Side-chain replacements in a minibinder against a PEP-CTERM motif-containing protein

The starting design is a 93-residue minibinder that lays its first strand along a strand of the target, a PEP-CTERM motif-containing protein from Betaproteobacteria. The binder's second strand meets a target loop, and its first helix covers a largely nonpolar patch. All structures and effects described here come from computational predictions of the interface, and none is measured.

Target sequence: MYTATENGLTQDSLPASISSGSRSRILSFDIATGQSKAEYIYDVSPVAIAPVPADLFATNGLTDFIVVGDRQFITIERSFAVGAQTPGTPVTGNTIRLFYADARNATDVSGLESISGQNINAVTKTLLLDLSDLKHDDGTPLALDNIEGITFGPKINGMETLILVSDNNFNNAQFTQFVALQITAVPEPETNAMLLAGLALVSIIVHRGQSMAAPSNP

Starting binder sequence: GSVFSINVPLVATARASDDDDGVVINLSKLFSAMADEDEDEEEEEEEALEFAKAILQFLSEKFPDQSLSMELVDTNTRLKVDDDGDVIVERSN

Computed backbone of the complex, before any changes:
């Protein structure tokens, strides 16, 4: 079982700001005993869009995640800044981003009181989707509420789905906005494709109404 | 090793209804995002309707105290959850 901090612990780093991210932790523990097993450093991104005026409240945090494999996650970060000129009507100040996060090469920091001055490998992150790219049918941007929750939805036509919701992590009785997304598993590459590409990388391209870009590398 | 790829057509969004305590879900973008250029209109509608039913069923199970319905933009079609928890399709004139 996993849990995480939205921002870094006081001993590790400052909270995220417009100029810098925050070093949060993803914690692994045993449900039966409640004992911690491992801790990994997750680098929360800087605040996505500055507040207006610049001295007003702003935040970004790791608000939720799902497990997609051994020490592999899809993470959701919600950025908010007062007066930030975010897409859509009304202007909400929210920026919502999904990442593929891989902790398989991350340092287990559970034995460390503080990471200051330590040589560690953080969880690697790859941006999967900035929800600000979502549009209504007429091409206008989708105004985003405080989307903070992510879960697997129903499987439809053999494809997995993701459901994102506002104001909760699916433990509350209500929501004000949701986003449903389809995901597909990428087939393993044939040997020749690996030789041509040289590296196995996850590459995801989002295009409205166009052919899906083939994964550049599995 | 398995690798996940997110193919993200714009799928579905919803906001709470302005007129009551229920939530109305609009899925017009879903229909456009799921369409193949070569598919005819009937196949496109059937695929989108099945997706909408599955999403509404899932949400009604996760949020049993929230009144949910869906409206398919540019159609006279709504989806509701009846008292037995089944998704029903309504068409208006």
């Amino acid at each position: 079982m996993y849990t995480a901090t939205e921002n870094g612990l006081t001993q590790d780093s400052l909270p995220a700001s417009i100029s810098s991210g925050s070093r949060s932790r993803i914690l692994s523990f045993d449900i039966a005993t409640g004992q911690s097993k491992a801790e990994y450093i997750y680098d929360v991104s800087p605040v996505a869009i500055a507040p207006v005026p610049a001295d007003l409240f702003a935040t970004n945090g790791l608000t939720d995640f799902i497990v997609v494999g051994d020490r592999q996650f899809i993470t959701i970060e919600r950025s908010f800044a007062v007066g930030a000129q975010t897409p859509g009507t009304p202007v909400t100040g929210n920026t919502i981003r999904l990442f593929y996060a891989d902790a398989r090469n991350a340092t287990d920091v559970s034995g460390l009181e503080s990471i200051s001055g330590q040589n560690i490998n953080a969880v690697t992150k790859t941006l999967l989707l900035d929800l600000s790219d979502l549009k209504h049918d007429d091409g206008t941007p989708l105004a985003l509420d405080n989307i903070e929750g992510i879960t697997f939805g129903p499987k439809i036509n053999g494809m997995e789905t993701l459901i994102l919701v506002s104001d909760n992590n699916f433990n509350n009785a209500q929501f004000t906005q949701f986003v449903a997304l389809q995901i597909t598993a990428v087939p393993e590459p044939e040997t020749n494709a690996m030789l041509l590409a040289g590296l196995a990388l996850v590459s995801i391209i989002v295009h409205r109404g166009q052919s899906m870009a083939a994964p550049s590398n599995p | 090793g398995s690798v996940f790829s997110i193919n993200v057509p714009l799928v579905a969004t919803a906001r709470a209804s302005d007129d009551d305590d229920g939530v109305v879900i609009n899925l017009s973008k879903l229909f456009s995002a799921m369409a193949d250029e070569d598919e005819d209109e009937e196949e496109e509608e059937e695929e989108a309707l099945e997706f909408a039913k599955a999403i509404l069923q899932f949400l009604s199970e996760k949020f049993p105290d929230q009144s949910l319905s869906m409206e398919l933009v540019d159609t006279n079609t709504r989806l509701k959850v009846d008292d037995d928890g089944d998704v029903i399709v309504e068409r208006s004139n």

Backbone hydrogen bonds join binder Val3 and Ser5 to target Val186 and Thr184. Binder Ser28 and Lys29 hold target Asp137, while the helix rests on target Pro154, Ile156 and Phe178. Each variant is compared with its parent, the best design up to that point.

The first variant changes leucine 10 to methionine, arginine 15 to lysine, phenylalanine 51 to valine and phenylalanine 63 to glutamate. It seems, in the model, to bind about as strongly as the parent, which is retained. Binder Glu63 keeps only target Phe170 among the ring's former partners and approaches the like-charged Asp167. The binder adopts a different pose, which may offset these apparent costs.

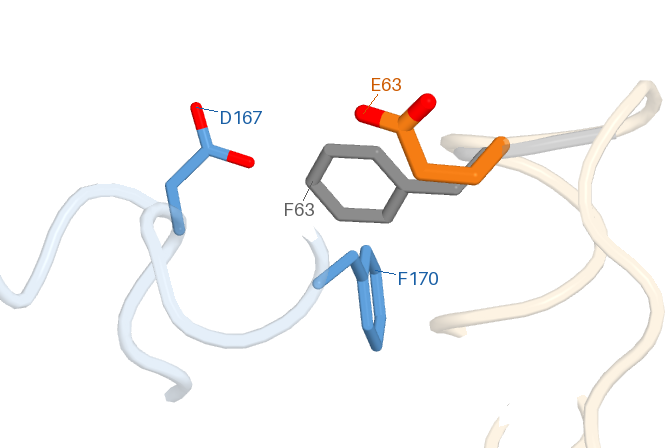
Phenylalanine 63 to glutamate near target Asp167 and Phe170, with the old side chain gray, the new one orange and target residues blue. Only one of the repeated predictions is pictured each time, with dashes for its possible hydrogen bonds; the description keeps to bonds found in a majority of the models.

With serine 28 to glutamine and phenylalanine 58 to valine, the interface is predicted to weaken. Binder Ser28 originally hydrogen-bonds to target Asp137, and Phe58 covers target residues Thr151 to Pro154 and Ile163. Valine may be too small for that surface, but the variant cannot be placed reliably, so its contacts are unknown.

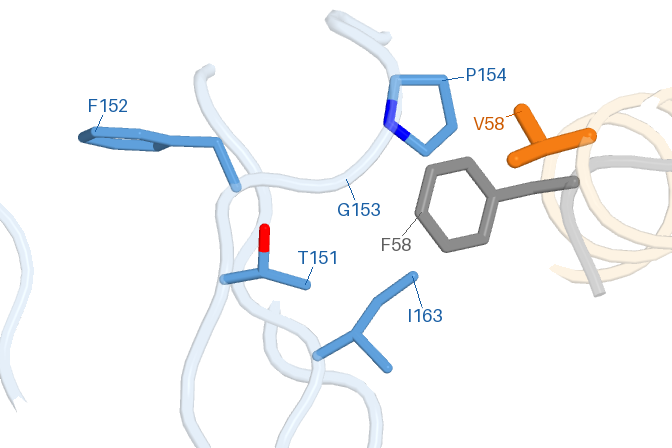
Phenylalanine 58 to valine, with target Thr151, Phe152, Pro154 and Ile163.

Introducing arginine 15 to alanine, phenylalanine 51 to arginine, alanine 54 to leucine and leucine 59 to phenylalanine leaves predicted affinity essentially unchanged. Binder Phe59 adds target Ile163 and Phe175 to the Phe178 contact, and Leu54 keeps alanine's partners. Binder Ile55, however, leaves target Pro154 and Ile156 as the pose shifts, so gains and losses may cancel.

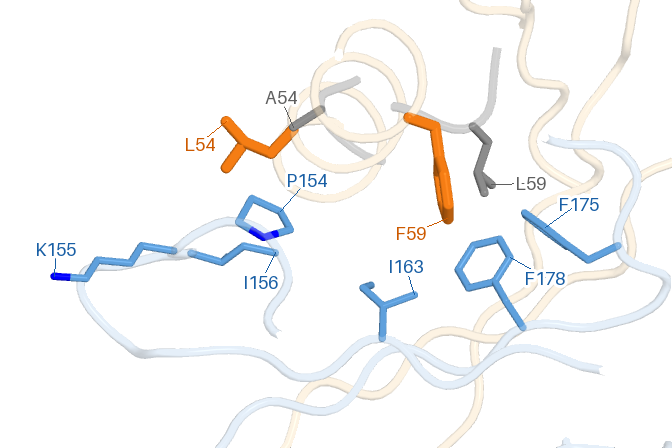
Leucine 59 to phenylalanine and alanine 54 to leucine, with target Pro154, Ile156, Ile163, Phe175 and Phe178.

The variant with serine 28 to lysine and leucine 59 to valine is expected to bind much as the parent does. Binder position 28 loses its hydrogen bond to target Asp137, suggesting that this bond is dispensable, while Val59 still reaches target Phe178. The starting design remains the parent.

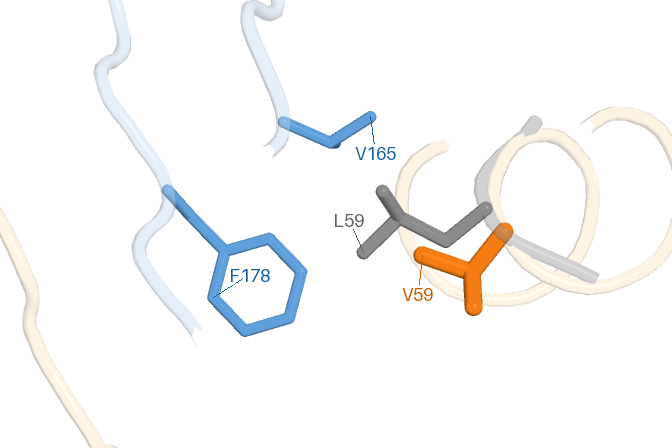
Leucine 59 to valine, with target Val165 and Phe178.

Under isoleucine 6 to leucine, proline 9 to leucine, threonine 13 to leucine and arginine 15 to glutamine, the modelled interface becomes stronger. Binder Leu6 adds target Leu129, and Leu13 lies against target Phe175 and Gln177 where threonine met Leu142. Binder Leu9 forms a backbone hydrogen bond with target Ala180 and contacts Met159, Leu181 and Gln182. Proline lacks an amide hydrogen, so its removal plausibly helps the strands pair, although no replacement is tested alone. All four are carried forward.

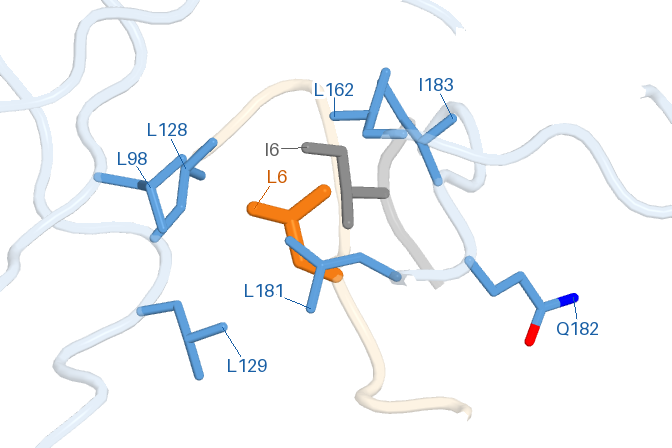
Isoleucine 6 to leucine, with target Leu98, Leu128, Leu129 and Ile183.

Combining serine 2 to valine, phenylalanine 4 to leucine, leucine 9 to proline and leucine 13 to threonine lowers predicted affinity. Binder Leu4 abandons the ring's contacts with target Val68, Tyr100 and Ile183. The restored Pro9 loses the bond to target Ala180, and Thr13 only grazes target Thr176. The strand thus appears to loosen at several points.

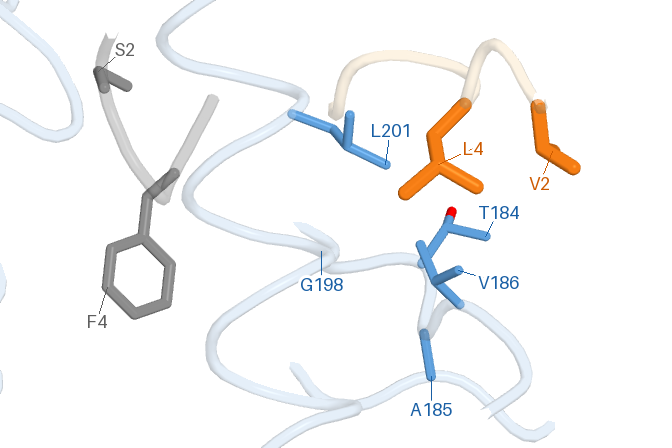
Phenylalanine 4 to leucine and serine 2 to valine, with target Thr184, Ala185 and Val186.

A variant carrying glycine 1 to glutamine and valine 3 to proline seems, by prediction, to bind more strongly, and becomes the parent. Binder Gln1 makes no lasting contact, and Pro3 preserves valine's contact with target Tyr100 and its backbone bond to Val186. The contacts offer little explanation, though proline may stiffen the terminus in a suitable shape.

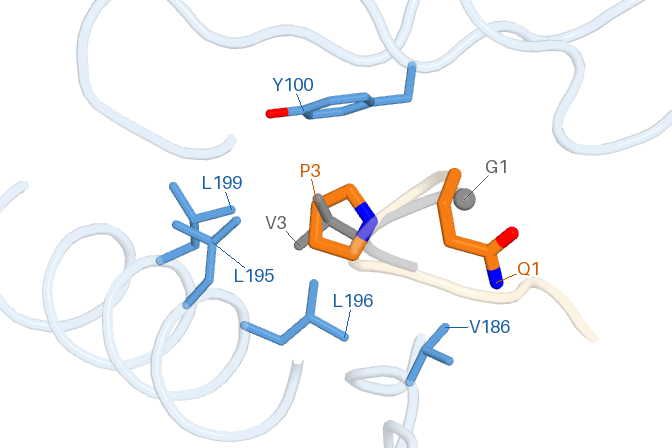
Valine 3 to proline and glycine 1 to glutamine, with target Tyr100, Val186 and Leu195.

With alanine 12 to threonine, leucine 27 to aspartate, lysine 29 to valine and glutamine 66 to leucine, the computed interface is weaker. Binder Thr12 adds a hydrogen bond to the backbone of target Phe178, while Val29 trades target Asp137 for His136 and Leu142. Losing lysine beside an acidic residue could be costly. Binder Asp27 has no stable target contact but might disturb the binder's own fold.

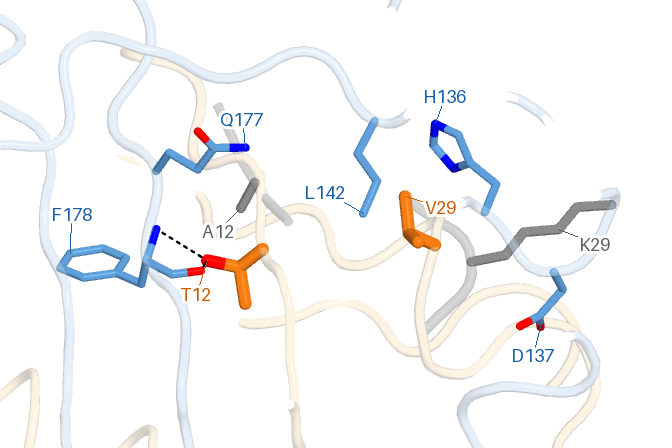
Alanine 12 to threonine and lysine 29 to valine, with target His136, Asp137, Leu142 and Phe178.

Introducing serine 2 to proline, asparagine 7 to arginine and phenylalanine 58 to tyrosine raises predicted affinity. Binder Pro2 settles against target Tyr100, Thr126 and Leu128, which serine only brushes. Binder Arg7 adds a hydrogen bond to target Gln182 beyond the existing backbone pairing, and Tyr58 moves from the patch around target Pro154 to Val165 and Phe178. Binder Leu30 and Ser32 also gain hydrogen bonds to target Asp137. The credit cannot be divided, and all three replacements enter the parent.

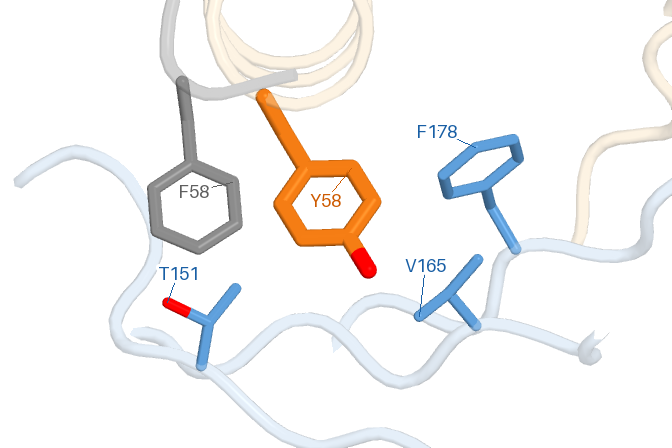
Phenylalanine 58 to tyrosine, with target Thr151, Val165 and Phe178.

The variant with proline 2 to phenylalanine, arginine 7 to asparagine, leucine 9 to asparagine and leucine 10 to valine is predicted to bind far less strongly. The strand slips by two residues: binder position 7 pairs with target Thr184 instead of Gln182, and position 9 with Gln182 instead of Ala180. Binder Phe2 takes over target Val68 and Tyr100 from Phe4. New backbone bonds form, but apparently do not compensate for the displaced side chains.

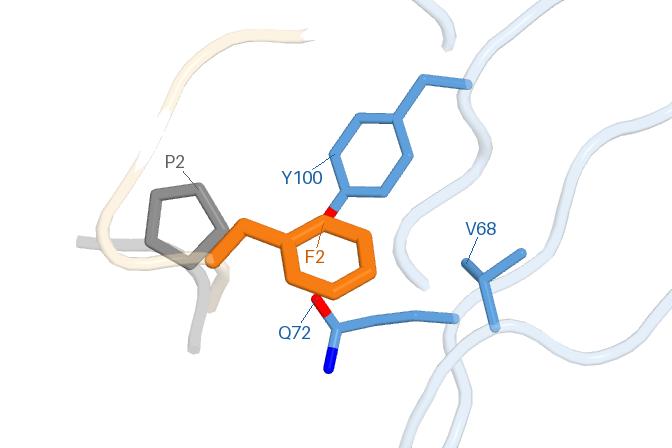
Proline 2 to phenylalanine, with target Val68, Gln72 and Tyr100.

Under phenylalanine 4 to isoleucine, serine 5 to lysine and phenylalanine 31 to tyrosine, the modelled interface is neither stronger nor weaker, and the parent stays. Binder Ile4 keeps target Val68, Tyr100 and Ile183 and adds Ile74, so an aromatic ring seems unnecessary here. Binder Lys5 preserves its backbone pairing, and Tyr31 still lies against target Lys135 and His136.

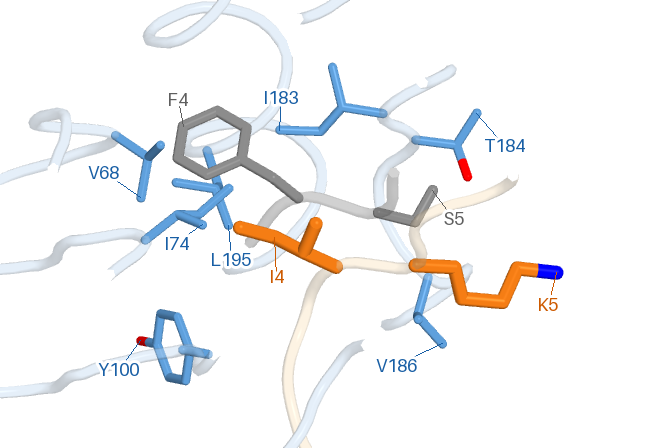
Phenylalanine 4 to isoleucine and serine 5 to lysine, with target Val68, Ile74, Tyr100, Ile183 and Thr184.

Making valine 8 to methionine, lysine 29 to glutamine, leucine 30 to phenylalanine and phenylalanine 51 to asparagine together reduces predicted affinity sharply. Binder Met8 keeps valine's partners, and Gln29 gains a hydrogen bond to target His136. However, binder Phe30 loses the backbone bond to target Asp137 and the packing against His136 and Leu142. The small, polar Asn51 vacates most of the patch around target Pro154, Ile156 and Ile163. Either loss could contribute.

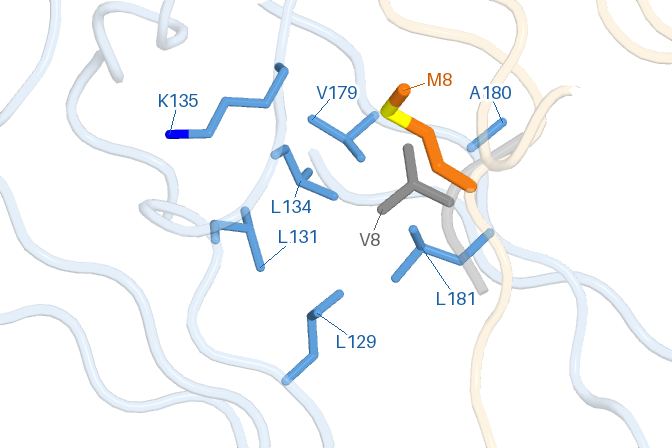
Valine 8 to methionine, with target Leu129, Leu134 and Leu181.

With valine 8 to proline, alanine 35 to serine, phenylalanine 51 to isoleucine and phenylalanine 63 to asparagine, the variant appears in the model to bind about as strongly as the parent. Binder Pro8 keeps target Leu134 and Leu181 and adds Leu129, so this strand position seems to tolerate proline. Binder Ile51 covers less surface but retains target Ile156 and Ala180, and Asn63 still meets target Phe170.

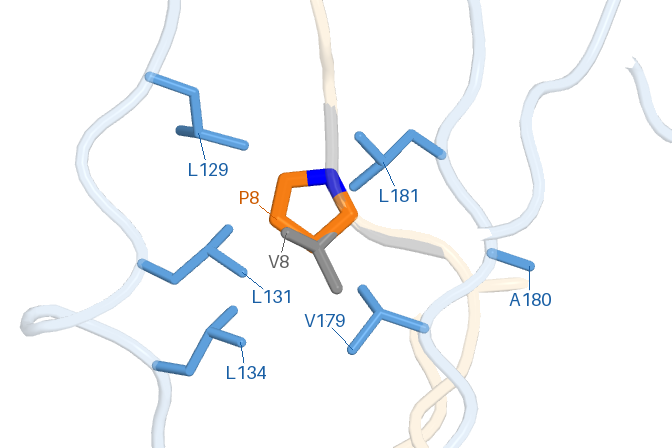
Valine 8 to proline, with target Leu129, Leu134 and Leu181.

Under glycine 22 to glutamate and lysine 29 to arginine, the interface is predicted to become much weaker. Binder Glu22 has no persistent target contact, and Arg29, like lysine, only skims target Asp137. Yet binder Leu30 and Ser32 lose their bonds to Asp137, and Glu47 its bond to target Asn157. The effect looks indirect, perhaps reflecting a backbone shape that depends on glycine.

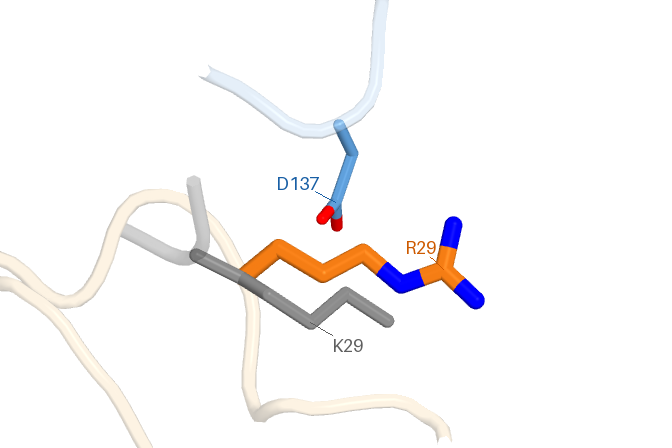
Lysine 29 to arginine, with target Asp137.

Introducing valine 11 to glutamate, leucine 13 to glutamate, glutamine 15 to glutamate and phenylalanine 51 to methionine greatly decreases predicted affinity. Binder Glu11 gains a hydrogen bond to target Gln177 but leaves Val179, and Met51 retains only target Pro154 and Thr161. Three new carboxylates near target Leu142 and Phe175 probably suit this nonpolar surface poorly. The bond from binder Leu30 to target Asp137 also disappears.

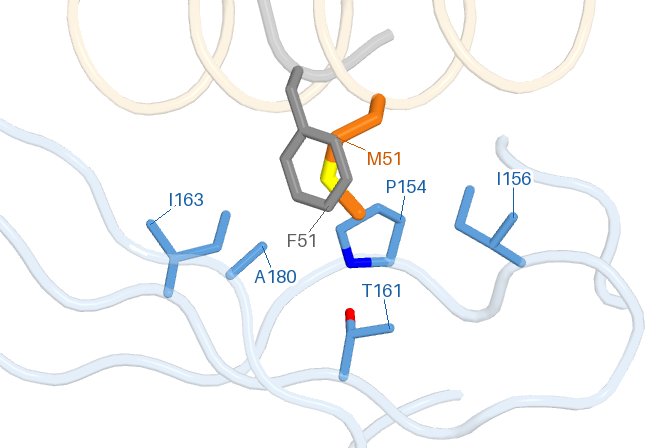
Phenylalanine 51 to methionine, with target Pro154, Ile156, Thr161 and Ile163.

The variant combining serine 5 to lysine with lysine 29 to arginine is expected to bind less strongly. Binder Lys5 keeps its pairing with target Thr184, while Arg29 drifts toward target His136 and Leu30 loses its bond to target Asp137. Lys5 seems tolerated in an earlier combination, and both Arg29 variants lose this bond, making arginine the likelier cause.

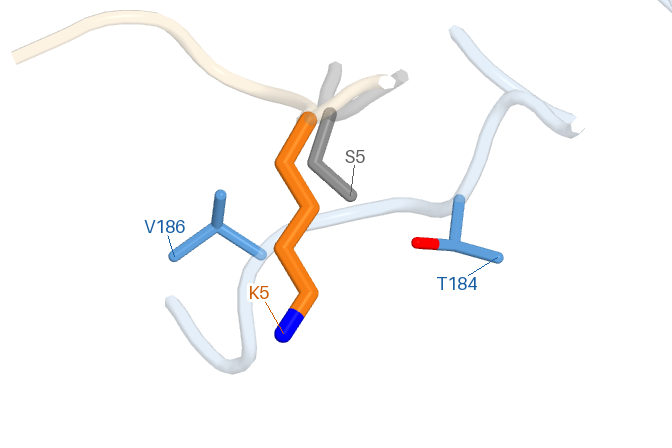
Serine 5 to lysine, with target Thr184 and Val186.

With serine 5 to asparagine, alanine 12 to threonine, alanine 16 to proline and glutamate 50 to arginine, the computed interface weakens greatly. Binder Asn5 and Thr12 keep their backbone pairing, but Pro16 exchanges target Phe170 for Phe175 and Arg50 leaves target Ile156. Backbone bonds from binder Pro3 to target Val186 and from Leu30 to target Asp137 vanish too, suggesting a widespread disturbance.

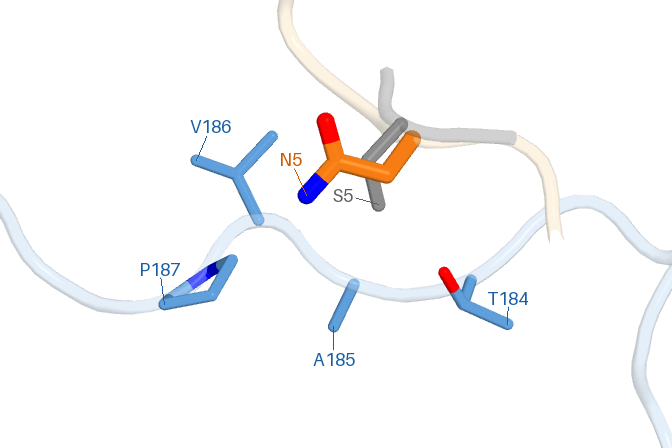
Serine 5 to asparagine, with target Thr184, Ala185 and Val186.

Introducing proline 2 to threonine and leucine 30 to isoleucine decreases predicted affinity. Binder Thr2 still meets target Tyr100, Thr126 and Leu128, and Ile30 keeps all of leucine's partners. The contacts do not account for the result; lost rigidity or altered side-chain shape may matter.

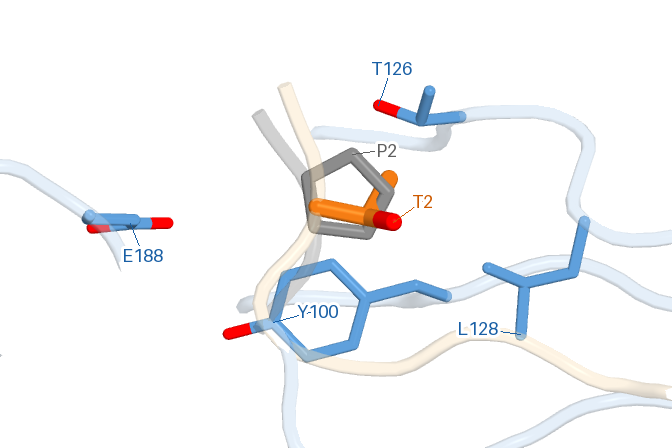
Proline 2 to threonine, with target Tyr100, Thr126 and Leu128.

The best design overall is the parent that carries Gln1, Pro2, Pro3, Leu6, Arg7, Leu9, Leu13, Gln15 and Tyr58. It is predicted to bind far more strongly than the starting design, with a confidently modelled interface.

Final binder sequence: QPPFSLRVLLVALAQASDDDDGVVINLSKLFSAMADEDEDEEEEEEEALEFAKAILQYLSEKFPDQSLSMELVDTNTRLKVDDDGDVIVERSN

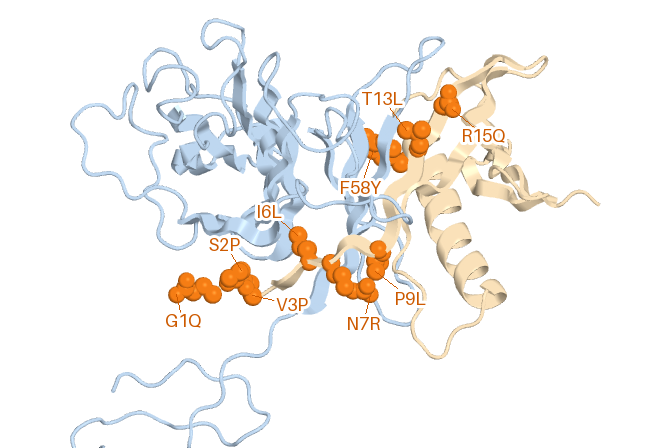
The final complex, with the target pale blue, the binder pale orange and side chains that differ from the start as orange spheres.

The predictions favor a binder whose residues 3 to 14 pair in register with the target strand from Val186 to Thr176. They favor prolines at binder positions 2 and 3 beside target Tyr100, phenylalanine or isoleucine at 4, and nonpolar side chains at 6, 8, 9, 11 and 13, with Arg7 hydrogen-bonding to target Gln182. Binder Leu30 is best left to anchor the loop at target Asp137. On the helix, the favored arrangement places phenylalanine or isoleucine at 51 against target Ile156 and an aromatic ring at 58 near target Phe178, whereas binder position 63 is permissive. Since replacements come in groups, the warnings are tentative: avoid proline at binder position 9, clustered glutamates at 11, 13 and 15, arginine at 29, and changes that shift the strand register or release the Asp137 loop.